# Fitting a nanobody to a CHC2 zinc finger protein

How does a binder grip a surface where opposite charges sit close together, beside greasy side chains and exposed backbone? A group that suits one neighbour can repel the next. That is the problem posed by this site on a CHC2-type zinc finger domain-containing protein from a Planctomycetota bacterium.

The target: MPGVDFDLLRSEITMQQVLDEIGFRATHRDGDQLRGPCQVHGSTSPHSRACSVNLREGRYYCHKCKSHGNQLELYAAVKNTTVYQAAVDLCHALGRDVPWITRW

The starting nanobody: QVQLQESGGGLVMTGGSLRLSCAVSGRTLSISFVAWFRQAPGKEREFVSGMDLYGGNTYSADSVKDRFTISRDKTKNTVYLQMNSLKPEDTAVYYCAAAESGLAYRYLNEDNYMYWGQGTQVTVSS

Computed backbone of the complex, before any changes:
Amino acid sequence: MPGVDFDLLRSEITMQQVLDEIGFRATHRDGDQLRGPCQVHGSTSPHSRACSVNLREGRYYCHKCKSHGNQLELYAAVKNTTVYQAAVDLCHALGRDVPWITRW
Amino acid sequence: QVQLQESGGGLVMTGGSLRLSCAVSGRTLSISFVAWFRQAPGKEREFVSGMDLYGGNTYSADSVKDRFTISRDKTKNTVYLQMNSLKPEDTAVYYCAAAESGLAYRYLNEDNYMYWGQGTQVTVSS
């Protein structure tokens, strides 16, 4: 399989775009810091604040299941797929070309 | 940006040892998992050994678990692969790879690693 330019996608696909694609609903907001239900382990309460998201840094951390990473890894974890496939799927969902590169 | 640079490869006799190094630079605090993969000519790249940098848990492929040990030096942002009792079938290009996620049970699949080094050649001769 061809490679994907992850550095480009990490800079061009925002955490907010990923949150919109997975249907994240913040239950608390303080500037760039959001809290809400975790979609990786599946919070049972719509009022849960288990998942922390930092919009500026593009990172998440669930305080219950300990899932964490950047916005591409969040999409992969929520969709139960690889970060490679998540990058491809996000590009398609956002209507942009996949930035293919030669692997190694 | 995260940069990975492997070193320590070379030519060694069957039964010998090598220690590979993977130096991690850039946004090093964002990295949660580091692994070694290898690719022999004409074969698919395969997982060798990996380490969860938060808990320190390590994982190794069955074919190497008694001979290879992964470790880290936090002060140098470097992960090592100590390879003992080397065999001709260990001949490959060895790659360091990293993820910002802990990967849980998904560390075997190379498609979960966003960052890769250029590779270092290990050749084991008879």

Every structure and outcome here comes from a computer model, so the effects are plausible but untested. Residues are numbered sequentially along each chain, without an antibody numbering scheme. The nanobody makes most of its contacts through its CDR3 loop, and the starting design is the first running best.

## 1. Arg106 to Gly

Swapping the binder's Arg106 to Gly is predicted to be harmless, with no real change in rank. The arginine's hydrogen bond to the backbone of target Thr81 disappears, and glycine offers no replacement, so that bond seems dispensable. The running best stays.

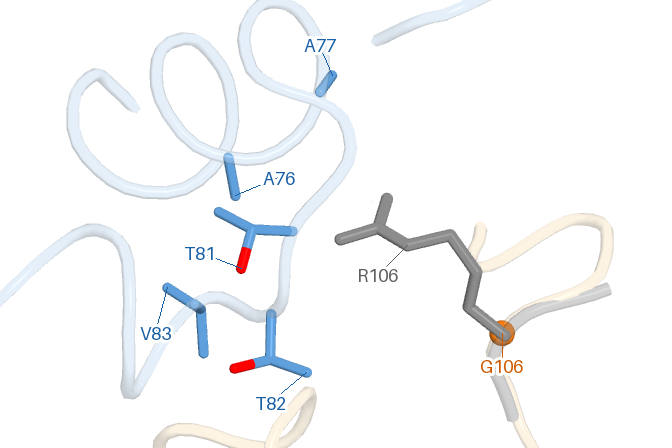
Arg106 to Gly near target Thr81, with the old side chain in gray, the new in orange and target residues in blue. Only one of the repeated predictions is pictured each time, with dashes for its possible hydrogen bonds; only those that persist from model to model count as bonds in the text.

## 2. Arg106 to Asp

Changing the same Arg106 to Asp ranks far worse, and the model cannot place the binder reliably. Since glycine is tolerated, the lost bond to target Thr81 is an unlikely cause. The new negative charge is a better suspect.

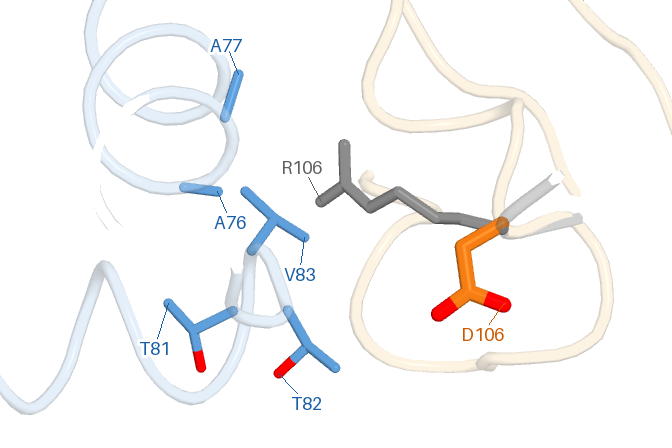
Arg106 to Asp, overlaid on the earlier pose near target Ala77 and Thr81.

## 3. Glu100 to Asp, Arg106 to Gly, Met114 to Glu

Together, Glu100 to Asp, Arg106 to Gly and Met114 to Glu are predicted to be very harmful, leaving no trustworthy pose. In the running best, Glu100 forms salt bridges with target Arg10 and Arg59, while Met114 rests against Phe6, Arg10, Glu73 and Val83. Shortening the acid or charging the greasy contact could each be responsible.

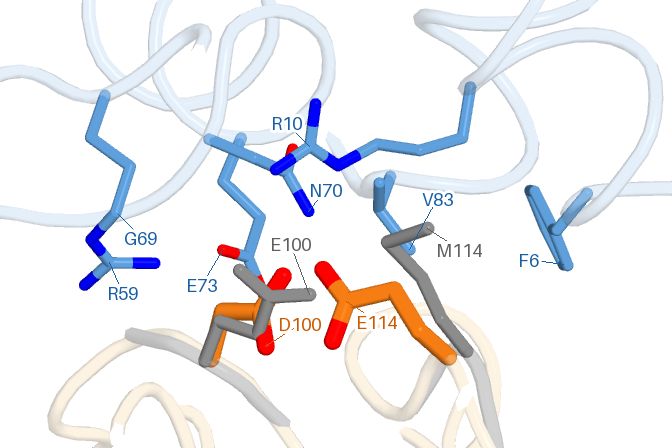
Glu100 to Asp and Met114 to Glu, overlaid on the earlier pose among target Phe6, Arg10, Arg59 and Glu73.

## 4. Gly102 to Asn

With Gly102 changed to Asn, the candidate ranks better and becomes the running best. Glycine only grazes target His68, whereas asparagine lies against it and hydrogen bonds to the backbone of Lys66. A small amide seems well suited to this strand's exposed backbone.

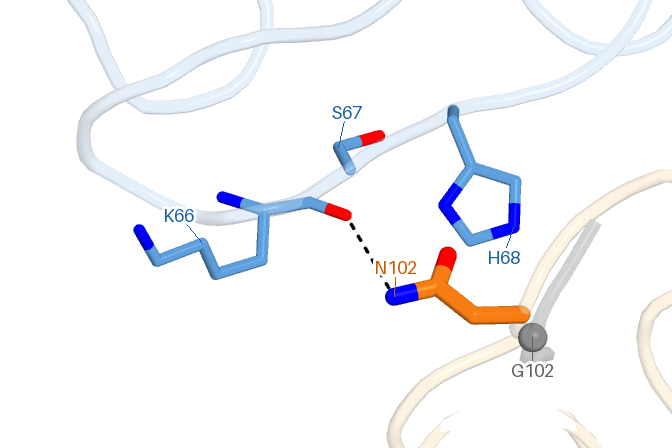
Gly102 to Asn beside target Lys66, Ser67 and His68.

## 5. Ser101 to Asp

Ser101 to Asp ranks far worse and is dropped. Contact with target Glu73 persists, and binder Met114 gains a contact with Asn70, but serine's hydrogen bond to the His68 backbone is lost. Aspartate cannot donate a hydrogen bond as a hydroxyl can, and its charge probably sits badly beside Glu73.

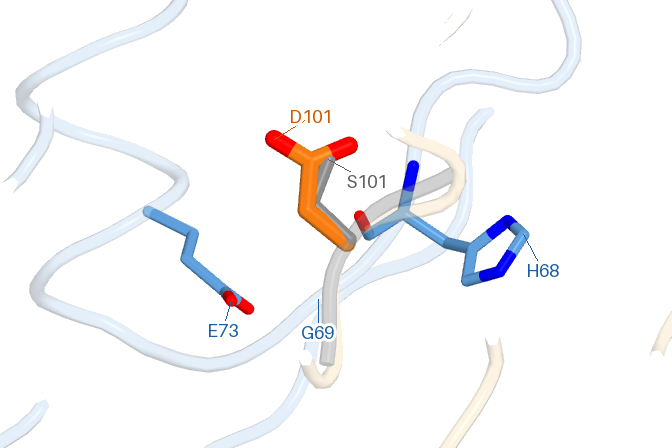
Ser101 to Asp near target His68, Gly69 and Glu73.

## 6. Asp111 to Phe

Replacing Asp111 with Phe is predicted to be helpful, giving a new running best. The residue keeps its packing against target Thr82 and Tyr84 and its backbone hydrogen bonds with Val83 and Tyr84. It trades a salt bridge to Arg103 for contact with Met1, suggesting that covering nonpolar surface is worth more here than pairing charges.

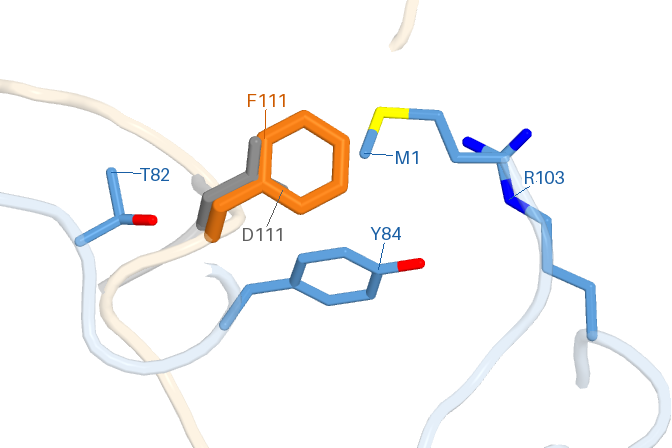
Asp111 to Phe among target Met1, Thr82, Tyr84 and Arg103.

## 7. Ala99 to Tyr

Ala99 to Tyr is predicted to be very harmful and is set aside. Either residue only brushes target Glu73, but with tyrosine, binder Ser32 and Ser101 lose their hydrogen bonds to His68. The bulky ring may push the neighbouring loops out of position.

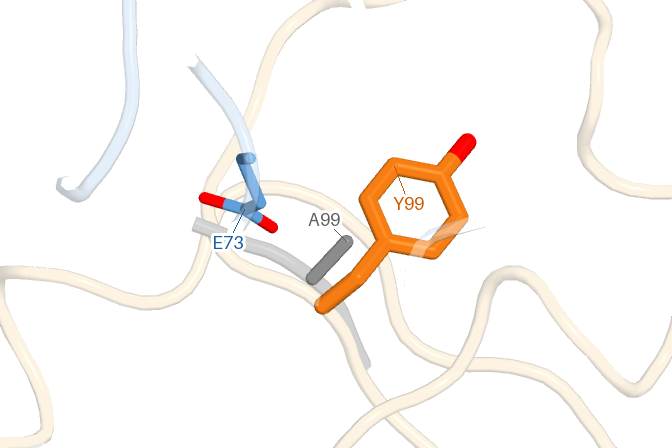
Ala99 to Tyr near target Glu73.

## 8. Tyr113 to Gln

The candidate carrying Tyr113 to Gln ranks far worse, with no dependable pose. Tyrosine makes only glancing contact with target Phe6 and Val83, so the contacts do not explain this. Its ring may support the shape of CDR3.

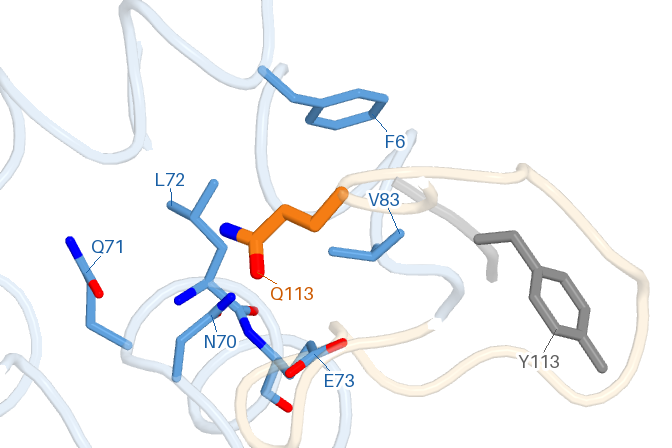
Tyr113 to Gln, overlaid on the earlier pose near target Phe6 and Val83.

## 9. Glu100 to Arg

Turning Glu100 into Arg ranks far worse, and the binder's placement becomes uncertain. Besides its salt bridges, glutamate hydrogen bonds to target Asn70, although it also lies near the like-charged Glu73. Arginine would relieve that repulsion but confront Arg10 and Arg59, apparently a poor exchange.

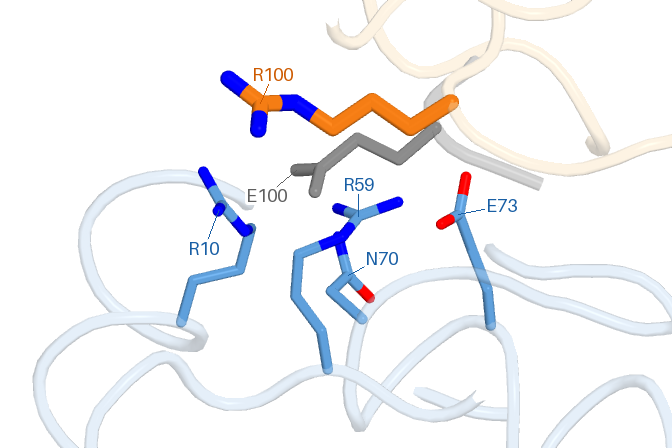
Glu100 to Arg among target Arg10, Arg59, Asn70 and Glu73.

## 10. Arg27 to Tyr

Arg27 to Tyr, in CDR1, is predicted to be harmless but brings no gain, so the running best stands. The swap removes a positive charge near target Arg10, and tyrosine finds no lasting contact. That repulsion seems to cost little.

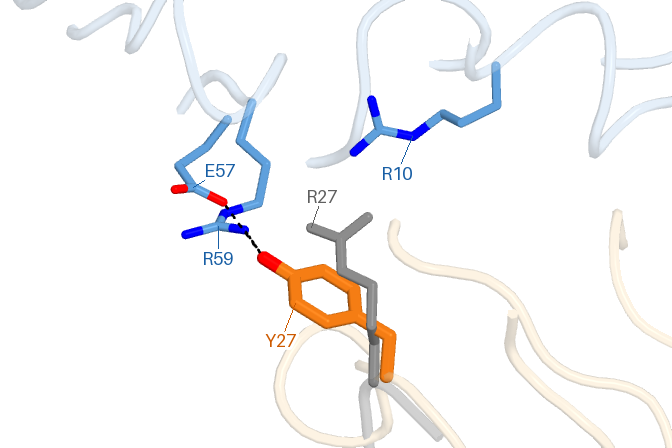
Arg27 to Tyr near target Arg10, Glu57 and Arg59.

## 11. Asn57 to Ser, Asn102 to Gly, Phe111 to Asp

Combining Asn57 to Ser, Asn102 to Gly and Phe111 to Asp ranks worse. Binder position 57 makes no stable contact either way. The other swaps undo the earlier gains, giving up hydrogen bonding to the target strand around Lys66 and packing against Met1, which probably explains the decline.

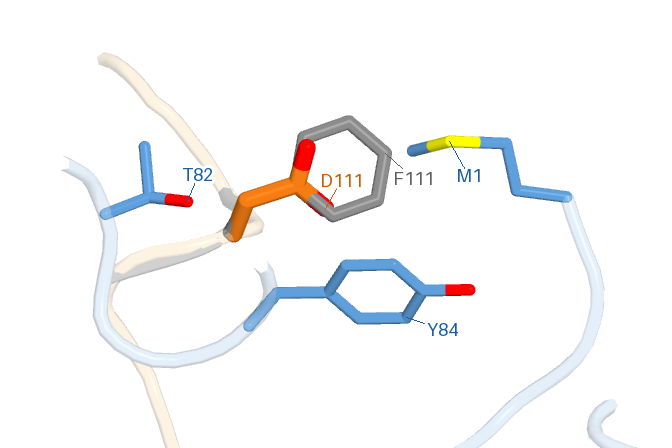
Phe111 to Asp beside target Met1, Thr82 and Tyr84.

## 12. Glu100 to Asp, Asn102 to Ser, Phe111 to Asp

Glu100 to Asp, Asn102 to Ser and Phe111 to Asp jointly rank far worse. The shorter Asp100 still pairs with target Arg10 but no longer with Arg59. Ser102 loses the bonds to the strand's backbone, and Asp111 exchanges Met1 for Arg103. The blame cannot be divided, though glutamate's extra reach looks useful.

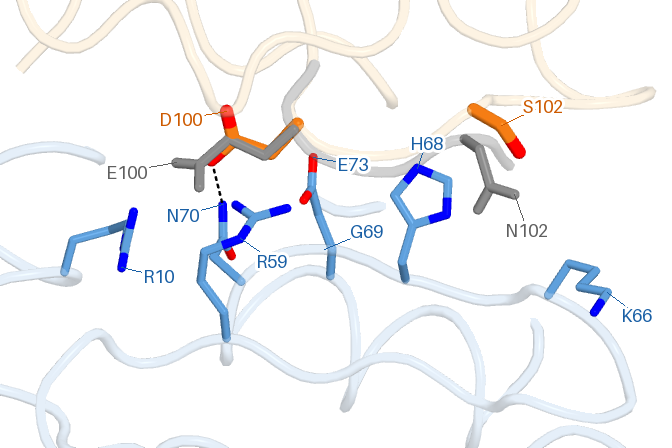
Glu100 to Asp and Asn102 to Ser near target Arg10, Arg59, Lys66 and His68.

## 13. Ser101 to Arg

Swapping Ser101 to Arg is predicted to be very harmful, and no convincing pose emerges. A positive charge might seem a match for target Glu73. But with aspartate also faring badly, this spot probably needs a small hydroxyl that fits against the His68 backbone.

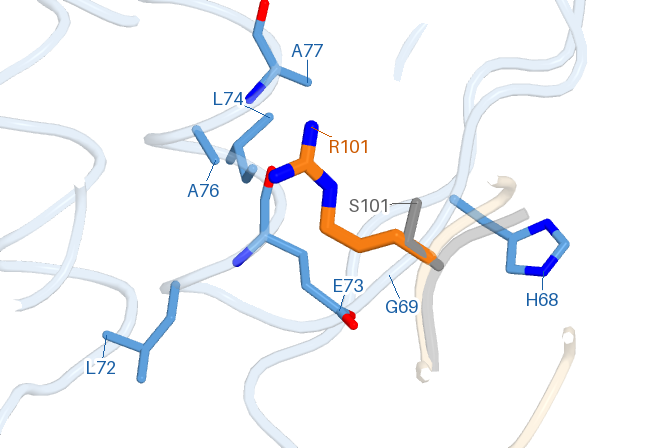
Ser101 to Arg, overlaid on the earlier pose near target His68 and Glu73.

## 14. Ser32 to Tyr

Ser32 to Tyr ranks worse and is not kept. Tyrosine still leans on target His68 but loses serine's hydrogen bond to it, presumably because its hydroxyl sits too far out.

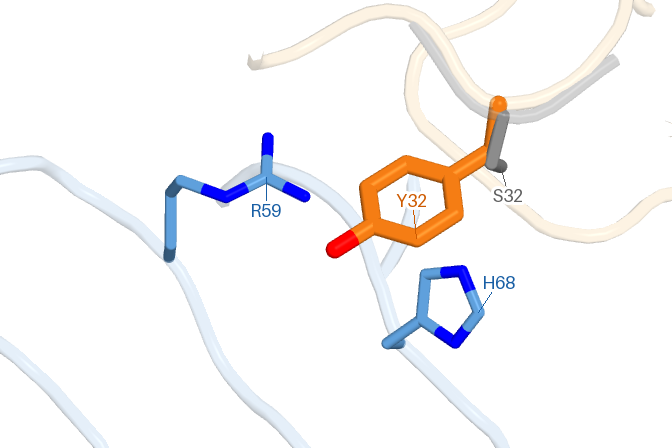
Ser32 to Tyr beside target Arg59 and His68.

## 15. Ser30 to Thr, Tyr105 to Ser, Arg106 to Lys

Ser30 to Thr, Tyr105 to Ser and Arg106 to Lys are together predicted to be helpful, and all enter the running best. Threonine, larger by a methyl group, settles against target Arg59, which serine only skims. Lys106 hydrogen bonds to Asn80, whereas Arg106 by now has no persistent contact. Position 105 has none before or after. No single swap can be credited.

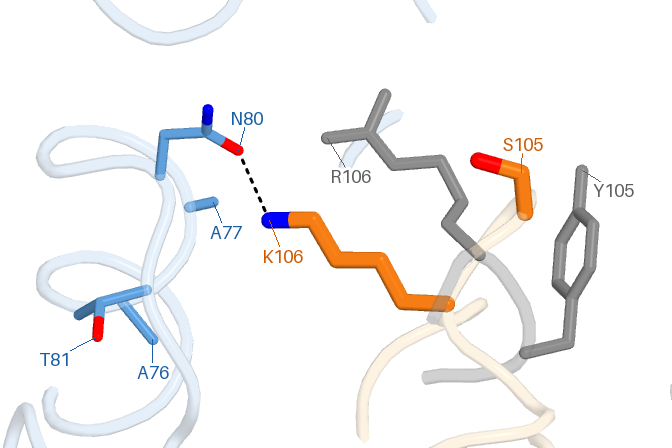
Arg106 to Lys and Tyr105 to Ser near target Asn80 and Thr81.

## 16. Thr30 to Glu, Asn102 to Thr, Met114 to Ile

The candidate with Thr30 to Glu, Asn102 to Thr and Met114 to Ile ranks far worse. Glu30 gains a salt bridge with target Arg10 but approaches the like-charged Glu57. Thr102 loses the bond to the Lys66 backbone. Ile114 touches the same residues as methionine (Phe6, Leu72, Glu73 and Val83), though its branched shape may fit differently. Any of these could contribute.

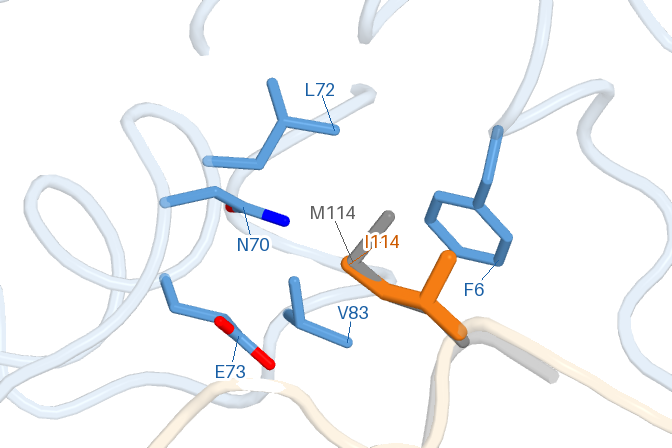
Met114 to Ile among target Phe6, Leu72, Glu73 and Val83.

## What this target wants

The best design is candidate 15, which adds Thr30, Asn102, Ser105, Lys106 and Phe111 to the starting nanobody. It ranks far better than the start, and its interface is predicted with confidence.

Its sequence: QVQLQESGGGLVMTGGSLRLSCAVSGRTLTISFVAWFRQAPGKEREFVSGMDLYGGNTYSADSVKDRFTISRDKTKNTVYLQMNSLKPEDTAVYYCAAAESNLASKYLNEFNYMYWGQGTQVTVSS

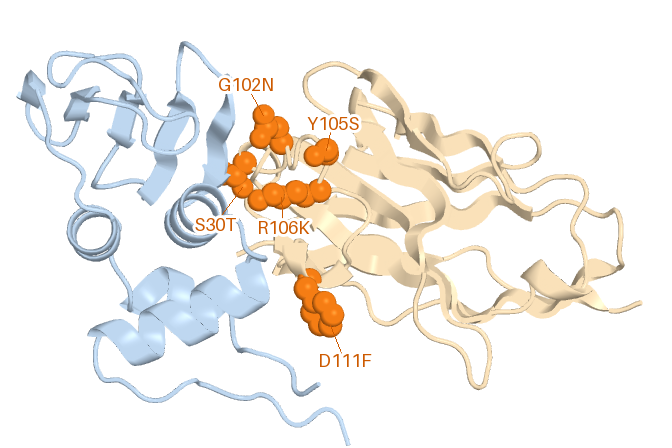
The final complex, with the target pale blue, the binder pale orange and side chains that differ from the start as orange spheres.

The predictions favor an interface carried by CDR3. At binder position 100 they favor glutamate, long enough to pair with target Arg10 and Arg59. Around target His68 they favor compact, neutral hydrogen bonders: serine at 32 and 101, and asparagine at 102. Near the target's Val83 they favor nonpolar packing, from Phe111 and probably Met114, although 114 is never changed alone. Thr30 and Lys106 are supported only as part of a group, and position 27 looks forgiving.

The predictions disfavor a positive charge at 100, either charge at 101, aspartate at 106, and bulky rings at 32 or 99. They also favor leaving Tyr113 in place, however little of the target it touches.